# Reshaping a minibinder against a nucleotidyl transferase domain protein

The target is a polymerase nucleotidyl transferase domain-containing protein from the TACK group of archaea.

Its sequence, which may be one domain of the protein: MVENWRRYVIKIYDAAKSILPDACVYVFGSVVMGEATGGSDVDILVVSKSMPRNGLERMRVRIEIEKAANLPLHHPFEFHLVNEEEAKWYFERVSELQDVSSIVKSSNQ

The starting minibinder, 84 residues long: PNFKGISEEAKSKFAEMFSIVGKMYASYVDPGSKLSKKEKDKLSDQLNDINNEVEDDPDFKSLMPLFGIDYFGFLYFVAKLENQ

Co-folded model of the target and the binder:
């Protein structure tokens, strides 16, 4: 999964959009920096105006995304589910966030 | 964290959460403890209400690490049980 992470993030993107139609999805961390190993996690940021504030409701959304993307129980994707205000922290502190919509466009060619 | 510095309300809410999760887990692993959909939905609603009260409470947040519990991991486990 880590070596072929682009294929799986396309499925995650489609799943997130099906559950949260306004979702923006980003990849960050070592995979984007070109430093990933087979043991690395793949960091996924999902941003939506409709993201629940309640933490249990957010974990329910996480479960729905994982199911819709057909991810196995032991997947390497580290999910960060946030609303737009919370996303500002990531945009300010993470050096490189790759927009998955760009990956989806490239894969359709 | 000091247990006597934590409110009785936070301790009571913590105990209530574990009681509810215990019922849900028993339903998952023991056919003799099976809950109906209506009963599961009621427990899920109760958990949601408790979480709304406690997730930003400093006393409750101090209680979880005392027992070595990662609260976000706990909520993920709860969501998985609900989805069974």
């Amino acid at each position: 999964m880590v070596e072929n992470w682009r294929r799986y993030v396309i499925k995650i993107y489609d799943a997130a959009k099906s559950i949260l139609p306004d979702a923006c999805v980003y990849v960050f961390g070592s995979v984007v920096m070109g430093e990933a190993t087979g043991g690395s996690d793949v960091d996924i940021l999902v941003v939506s105006k409709s993201m629940p504030r309640n933490g249990l409701e957010r974990m329910r959304v996480r479960i729905e995304i994982e199911k819709a993307a057909n991810l196995p129980l032991h997947h390497p994707f580290e999910f960060h589910l946030v609303n737009e205000e919370e996303a500002k922290w990531y945009f300010e502190r993470v050096s490189e966030l790759q927009d998955v919509s760009s990956i989806v466009k490239s894969s359709n060619q | 964290p000091n247990f006597k510095g934590i409110s009785e309300e936070a301790k009571s809410k913590f105990a209530e959460m574990f009681s509810i999760v215990g019922k849900m887990y028993a339903s998952y692993v023991d056919p003799g403890s099976k809950l109906s959909k209506k009963e599961k939905d009621k427990l899920s609603d109760q958990l949601n209400d408790i979480n709304n009260e406690v997730e930003d409470d400093p006393d409750f947040k101090s209680l979880m690490p005392l027992f070595g519990i990662d609260y976000f991991g706990f909520l993920y486990f709860v969501a998985k049980l609900e989805n069974q």

The site is a helical stretch of the target bearing G55, L56, E57, M59, R60, R62, I63 and E66, with R53, N54 and L73 in loops. The binder meets it with helices 2 and 4.

All structures here are predictions, and every change in binding is a computational model's assessment of them, not a measurement. Each design makes one or more swaps in the reference, the best binder up to that point.

## L47V/L75R

Binder L47 grazes target L56, while binder L75 rests against target G55 and L56. What happens when they become valine and arginine? The predicted loss is large, and the model cannot place the binder reliably. A charge on this nonpolar patch is a plausible cause, though the valine may contribute.

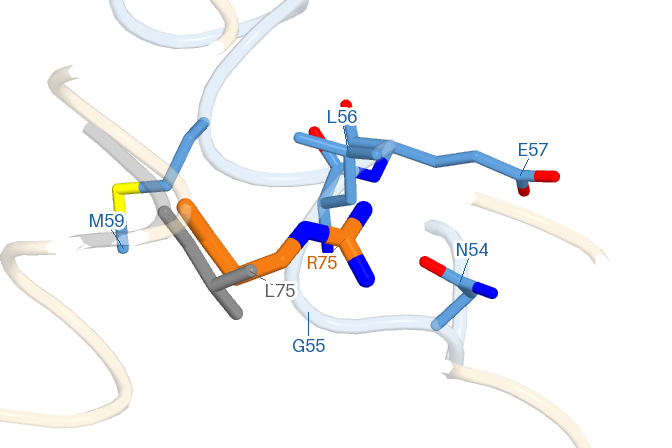
L75R laid onto the earlier pose near target G55 and L56, with the old side chain gray, the new one orange and target residues blue. In every panel, a dashed line is a polar contact in that particular model; the description keeps to bonds found in a majority of the models.

## N83F

Near the binder's end, N83 lies against target I63 and hydrogen bonds to K67. How does phenylalanine fare here? It brings a large predicted loss and leaves the binding arrangement uncertain. The rigid ring may be hard to accommodate, but there are no dependable contacts to confirm that.

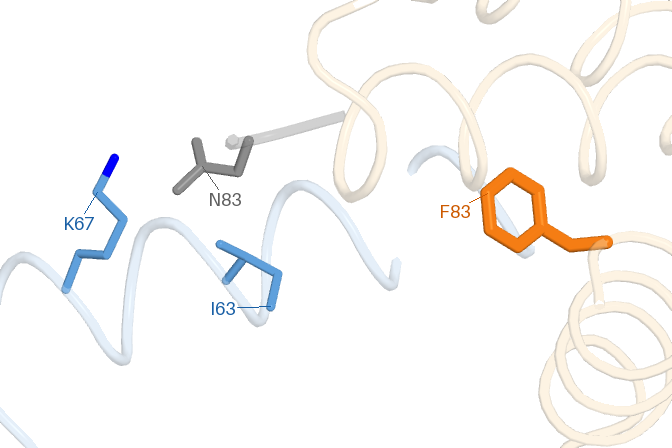
N83F laid onto the earlier pose beside target I63 and K67.

## N51V

N51, on binder helix 2, hydrogen bonds to target N54. What follows if valine, whose side chain cannot make that bond, replaces it? A predicted gain follows, and this design becomes the reference.

V51 sits against target N54. Binder N48 gains a backbone hydrogen bond to target N54 and a hydrogen bond to R60, and binder D56 forms a salt bridge with target R53. Valine probably lets this whole stretch settle more favorably.

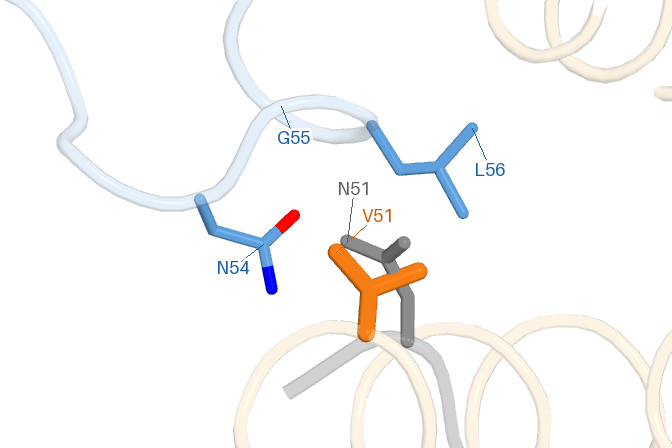
N51V with target N54, G55 and L56.

## Y76T

On binder helix 4, Y76 spreads across target M59, R62 and I63 and hydrogen bonds to E66. What does threonine do in its place? The answer is a predicted loss. T76 only brushes target M59 and I63, and the salt bridge to target R53 disappears. Threonine keeps a hydroxyl but apparently lacks the ring's reach and surface.

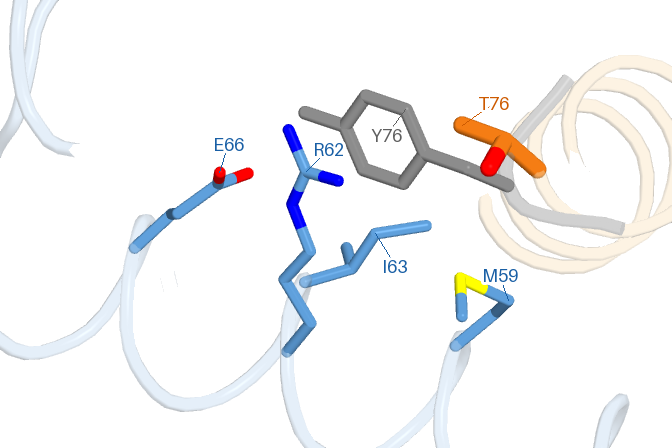
Y76T with target M59, R62, I63 and E66.

## V51L/D56T

Binder V51 contacts target N54, and binder D56, in a loop, pairs with target R53. What if they become leucine and threonine? The model predicts a large loss.

L51 shifts to target L56, T56 makes no lasting contact, and binder N48 loses its backbone bond to target N54. The longer side chain may displace helix 2, the missing charge may matter, or both.

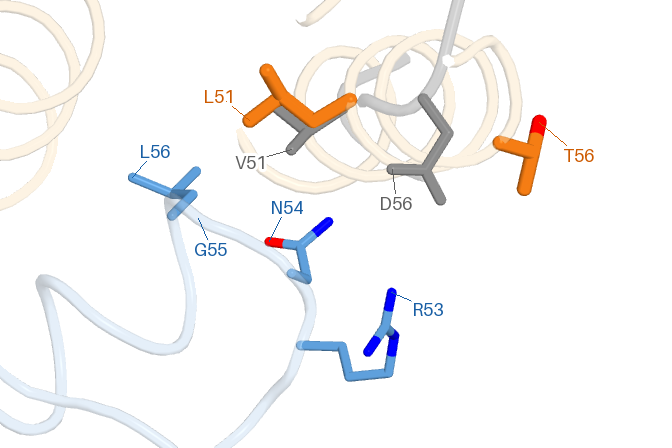
V51L/D56T with target R53, N54, G55 and L56.

## L47Q

Binder L47, on helix 2, makes only glancing contact with target L56. Does a swap to glutamine register? It does, as a large predicted loss with no dependable placement of the binder. So light a contact does not explain this. Perhaps leucine shelters the nonpolar patch or supports the binder's own fold.

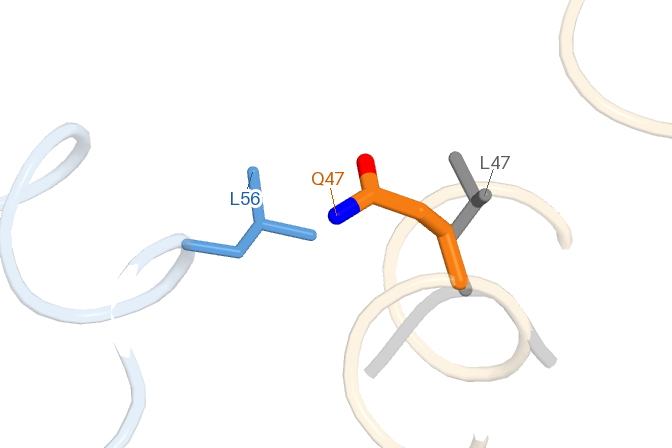
L47Q laid onto the earlier pose beside target L56.

## N48Y/V78I

Binder N48 has a backbone hydrogen bond to target N54, lies against E57, and hydrogen bonds to E57 and R60. Binder V78 touches target L56. How do tyrosine and isoleucine compare? Together they give a large predicted loss, and the modelled complex is unreliable. Both add bulk, so crowding is plausible at either position.

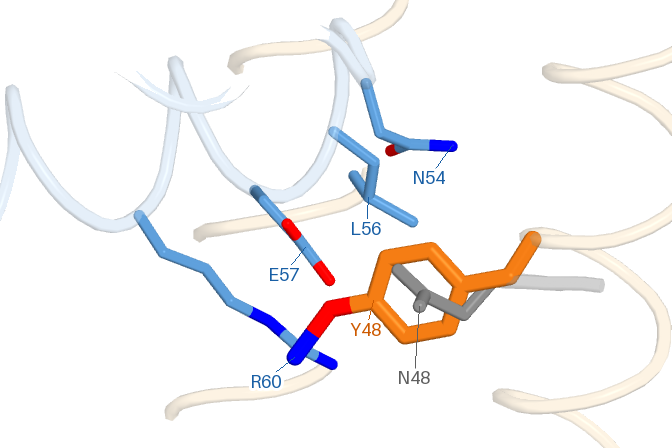
N48Y with target N54, L56, E57 and R60.

## N48V

What if binder N48, with its bonds to target N54, E57 and R60, becomes valine instead? Predicted binding is essentially unchanged, and the reference keeps asparagine.

V48 retains the backbone bond to target N54 and still lies against E57, while target L56 trades contact with binder L75 for binder E82. The side-chain hydrogen bonds therefore seem dispensable when the replacement is compact.

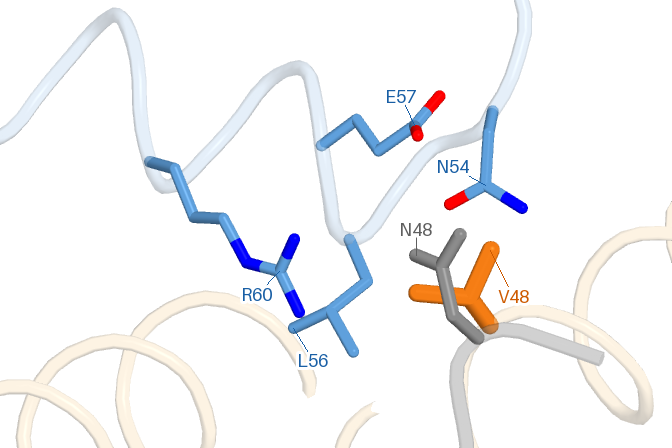
N48V with target N54, L56, E57 and R60.

## L75V

Binder L75 covers target G55 and L56. What comes of shortening it to valine? A large loss is predicted. V75 contacts target M59 in place of those partners. Glycine has no side chain to offer, so the binder probably needs leucine's length to reach the target backbone there.

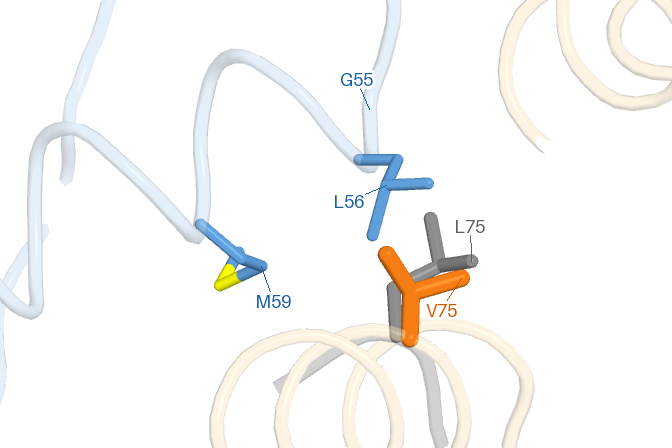
L75V with target G55, L56 and M59.

## A79I

Binder A79, on helix 4, sits against target M59 and R60. What does isoleucine's extra nonpolar surface bring? It brings a large predicted loss.

I79 touches target L56 and I63 as well as M59 and R60, but binder Y76 loses its contact with target R62 and its bond to E66, and binder N48 no longer rests against target E57. The added bulk likely wedges the surfaces apart, gaining local contacts at the expense of others.

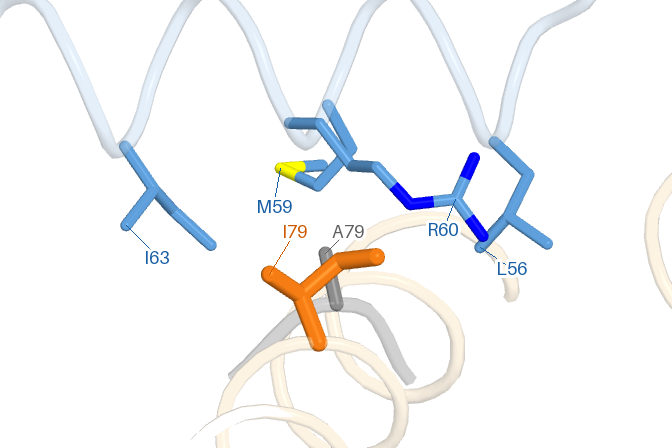
A79I with target L56, M59, R60 and I63.

## A79S/N83D

Suppose binder A79, against target M59 and R60, becomes serine, and binder N83, hydrogen bonded to target K67, becomes aspartate. Which way does the design move? It suffers a large predicted loss, with no trustworthy arrangement of the chains. Burying a hydroxyl beside methionine could be costly, although the aspartate's share is unknown.

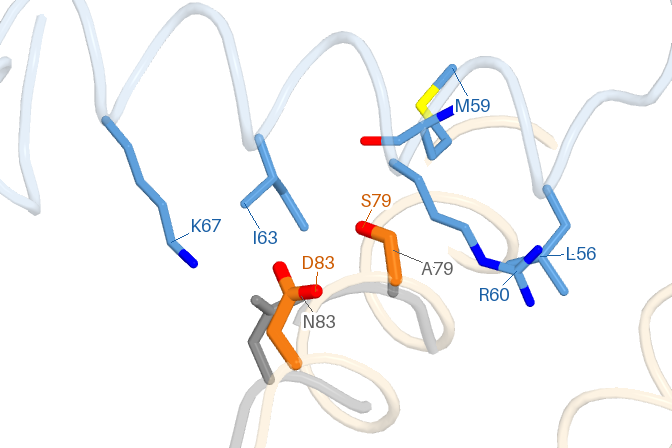
A79S/N83D laid onto the earlier pose near target M59, R60, I63 and K67.

## A79S/K80E

Binder K80 leans on target I63. What if it becomes glutamate while serine again replaces binder A79 beside target M59 and R60? Again the predicted loss is large and the binder's position unresolved. The shared serine is a suspect, but it is never tested alone, and glutamate might be repelled by target E66.

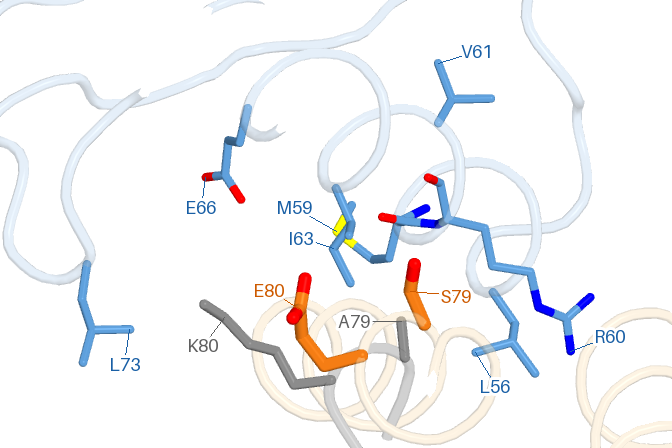
A79S/K80E laid onto the earlier pose near target M59, R60, I63 and E66.

## F72Y/E82L

Binder F72 contacts target M59, and binder E82 forms a salt bridge with target R60. How do tyrosine and leucine serve? The pair yields a predicted loss.

Y72 only skims target M59, while L82 lies against target L56 and R60. Binder N48 loses its bond to target R60, and the salt bridge to target R53 goes too. The new nonpolar contact may not repay the lost polar ones, though neither swap is isolated.

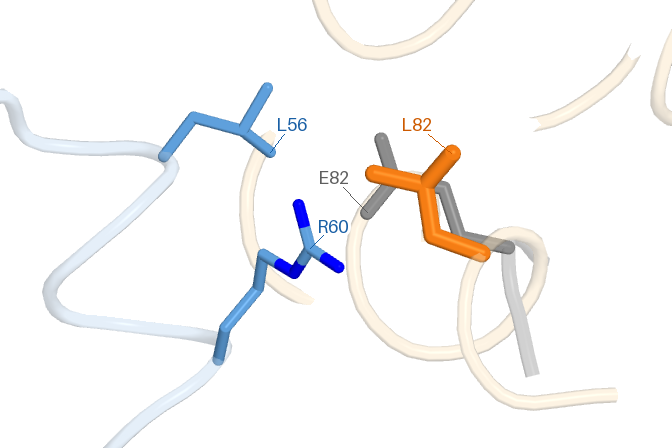
E82L with target L56 and R60.

## Y76W

Binder Y76 spans target M59, R62 and I63 and bonds to E66. What does the larger ring of tryptophan do? The outcome is a large predicted loss. W76 keeps target M59 and R62 but gives up I63 and the E66 bond. Together with the threonine result, this suggests that tyrosine's shape and hydroxyl position both matter.

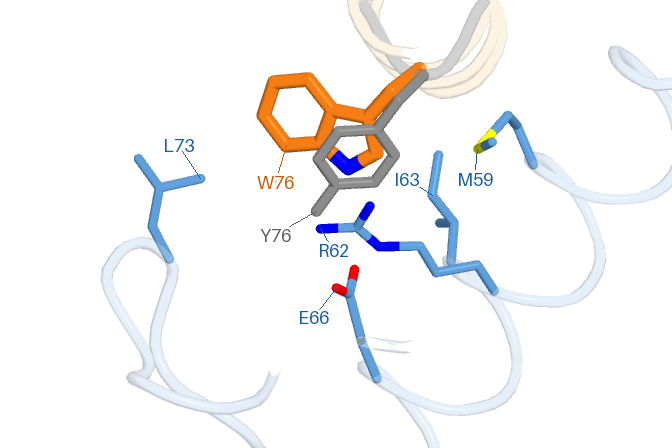
Y76W with target M59, R62, I63, E66 and L73.

## E9S/N83I

E9, on binder helix 1, has no persistent target contact, and binder N83 hydrogen bonds to target K67. Where do serine and isoleucine take the design? They produce a predicted gain, and both join V51 in the new reference.

S9 also stays off the target, and I83 just grazes target I63. Binder E55 loses contact with target N54, and the salt bridge to target R53 lapses. These contacts do not explain the gain, and neither swap can take the credit alone.

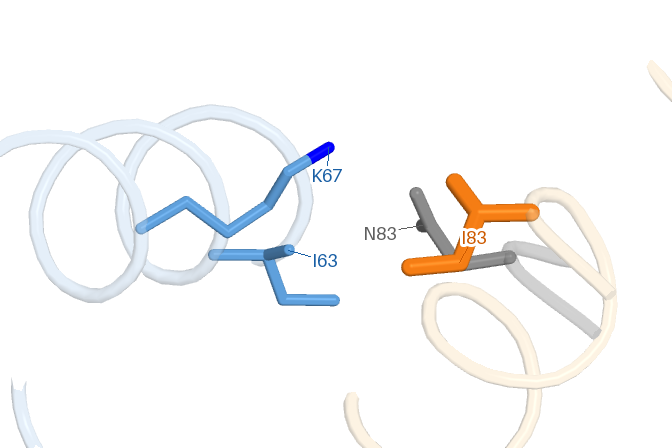
N83I with target I63 and K67.

## S44A/N48Y

Binder S44 lightly touches target R60, a helical turn from binder N48 and its bonds to target N54, E57 and R60. What results from alanine and tyrosine? A large predicted loss results, and the model finds no convincing placement. Both designs containing Y48 behave this way, which suggests the ring is too bulky, although each carries another swap.

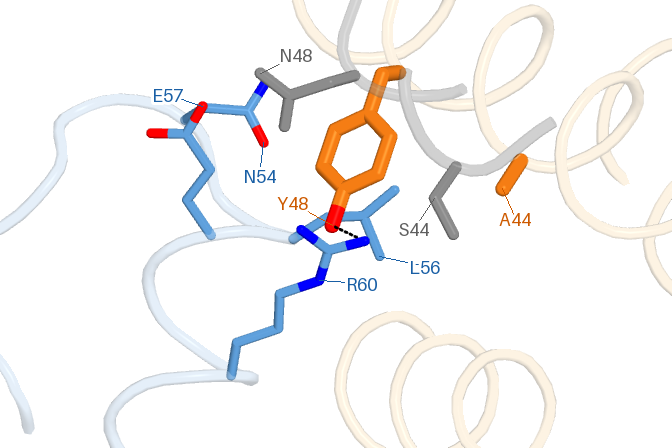
S44A/N48Y with target N54, L56, E57 and R60.

## Y76E/K80T

Binder Y76 now lies across target M59, R62, I63 and E66, still bonding to E66, and binder K80 meets target I63. What do glutamate and threonine offer? The prediction is a large loss.

E76 touches target M59 and forms a salt bridge with R62, but T80 scarcely reaches target I63, and binder A79 parts from target R60. The new charge pair apparently cannot make up for the lost surface.

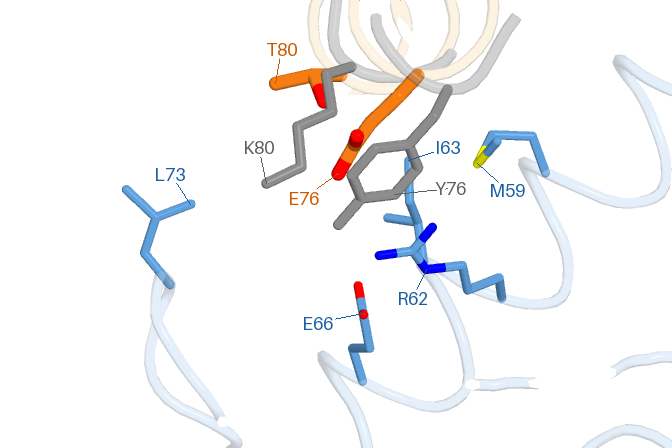
Y76E/K80T with target M59, R62, I63 and E66.

## N48Q/V51N

Binder N48 bonds to target N54, E57 and R60, and binder V51 now touches target N54 and L56. What if the first lengthens to glutamine and the second returns to asparagine? This design shows a large predicted loss.

Q48 keeps the bonds to target E57 and R60 but not the backbone bond to N54. N51 hydrogen bonds to target N54 and leaves L56. Undoing the earlier valine swap probably costs something, and glutamine may add to that.

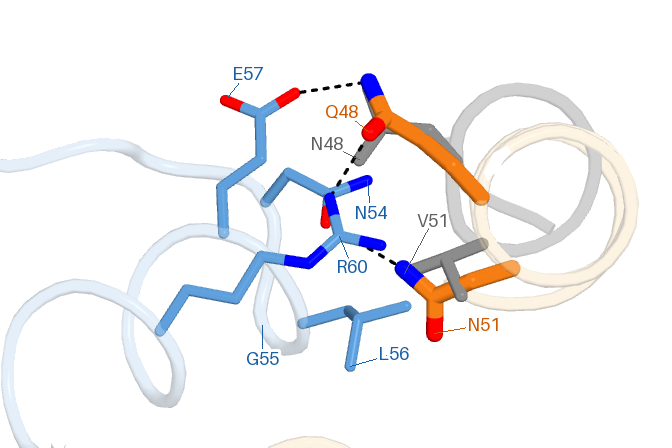
N48Q/V51N with target N54, L56, E57 and R60.

## E55N/F72K

Binder E55 hydrogen bonds to the backbone of target G55, and binder F72 now only brushes target M59. How do asparagine and lysine fare? They give a predicted gain, and the design becomes the reference.

N55 lightly touches target R53 and G55, K72 skims target M59, and binder D56 regains its salt bridge with target R53. That pairing may contribute, but the effects of the swaps cannot be separated.

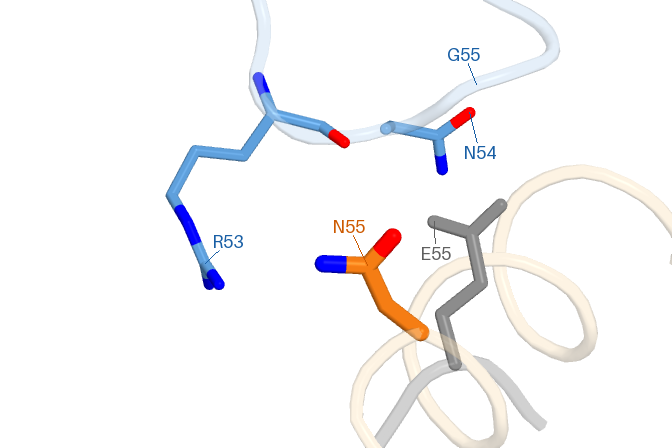
E55N with target R53, N54 and G55.

## E9S/N51V/E55N/F72K/N83I

The best design overall carries these swaps, with a large predicted gain over the start and a confidently modelled interface.

Its sequence: PNFKGISESAKSKFAEMFSIVGKMYASYVDPGSKLSKKEKDKLSDQLNDIVNEVNDDPDFKSLMPLFGIDYKGFLYFVAKLEIQ

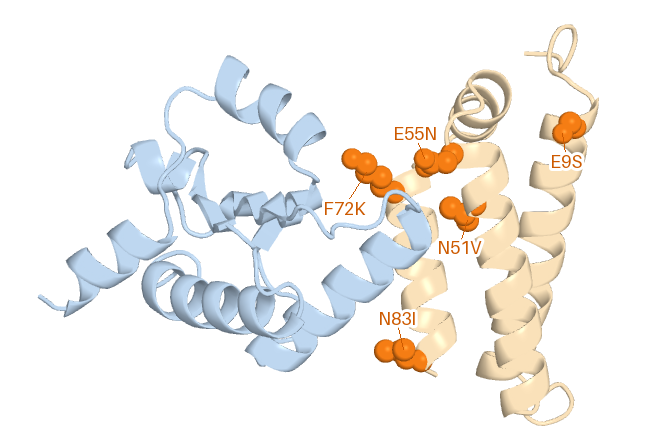
The whole final complex, with the target pale blue, the binder pale orange and side chains that differ from the start as orange spheres.

## What this target wants from a binder

On binder helix 4, the predictions favor a close match of shape: leucine at 75 over target G55 and L56, tyrosine at 76 across target M59, R62 and I63 with a bond to E66, and a small alanine at 79 against target M59 and R60. Every design that changes one of these gives a predicted loss. Binder V78, K80 and E82 meet target L56, I63 and R60 respectively, though their separate importance is untested.

On binder helix 2, the predictions favor nonpolar L47 and V51 around target L56, and a compact residue at 48, asparagine or valine, that keeps the backbone bond to target N54. Binder N52 also bonds to target N54, and the acidic D56 in the following loop pairs with target R53.

The predictions argue against extra bulk at binder 79 and probably 48, glutamine at 47, a shorter side chain at 75 and phenylalanine at 83. Paired swaps also caution against charge at 75 and serine at 79. Overall, they favor side chains that fit their own spot while leaving the neighboring helix 4 contacts in place.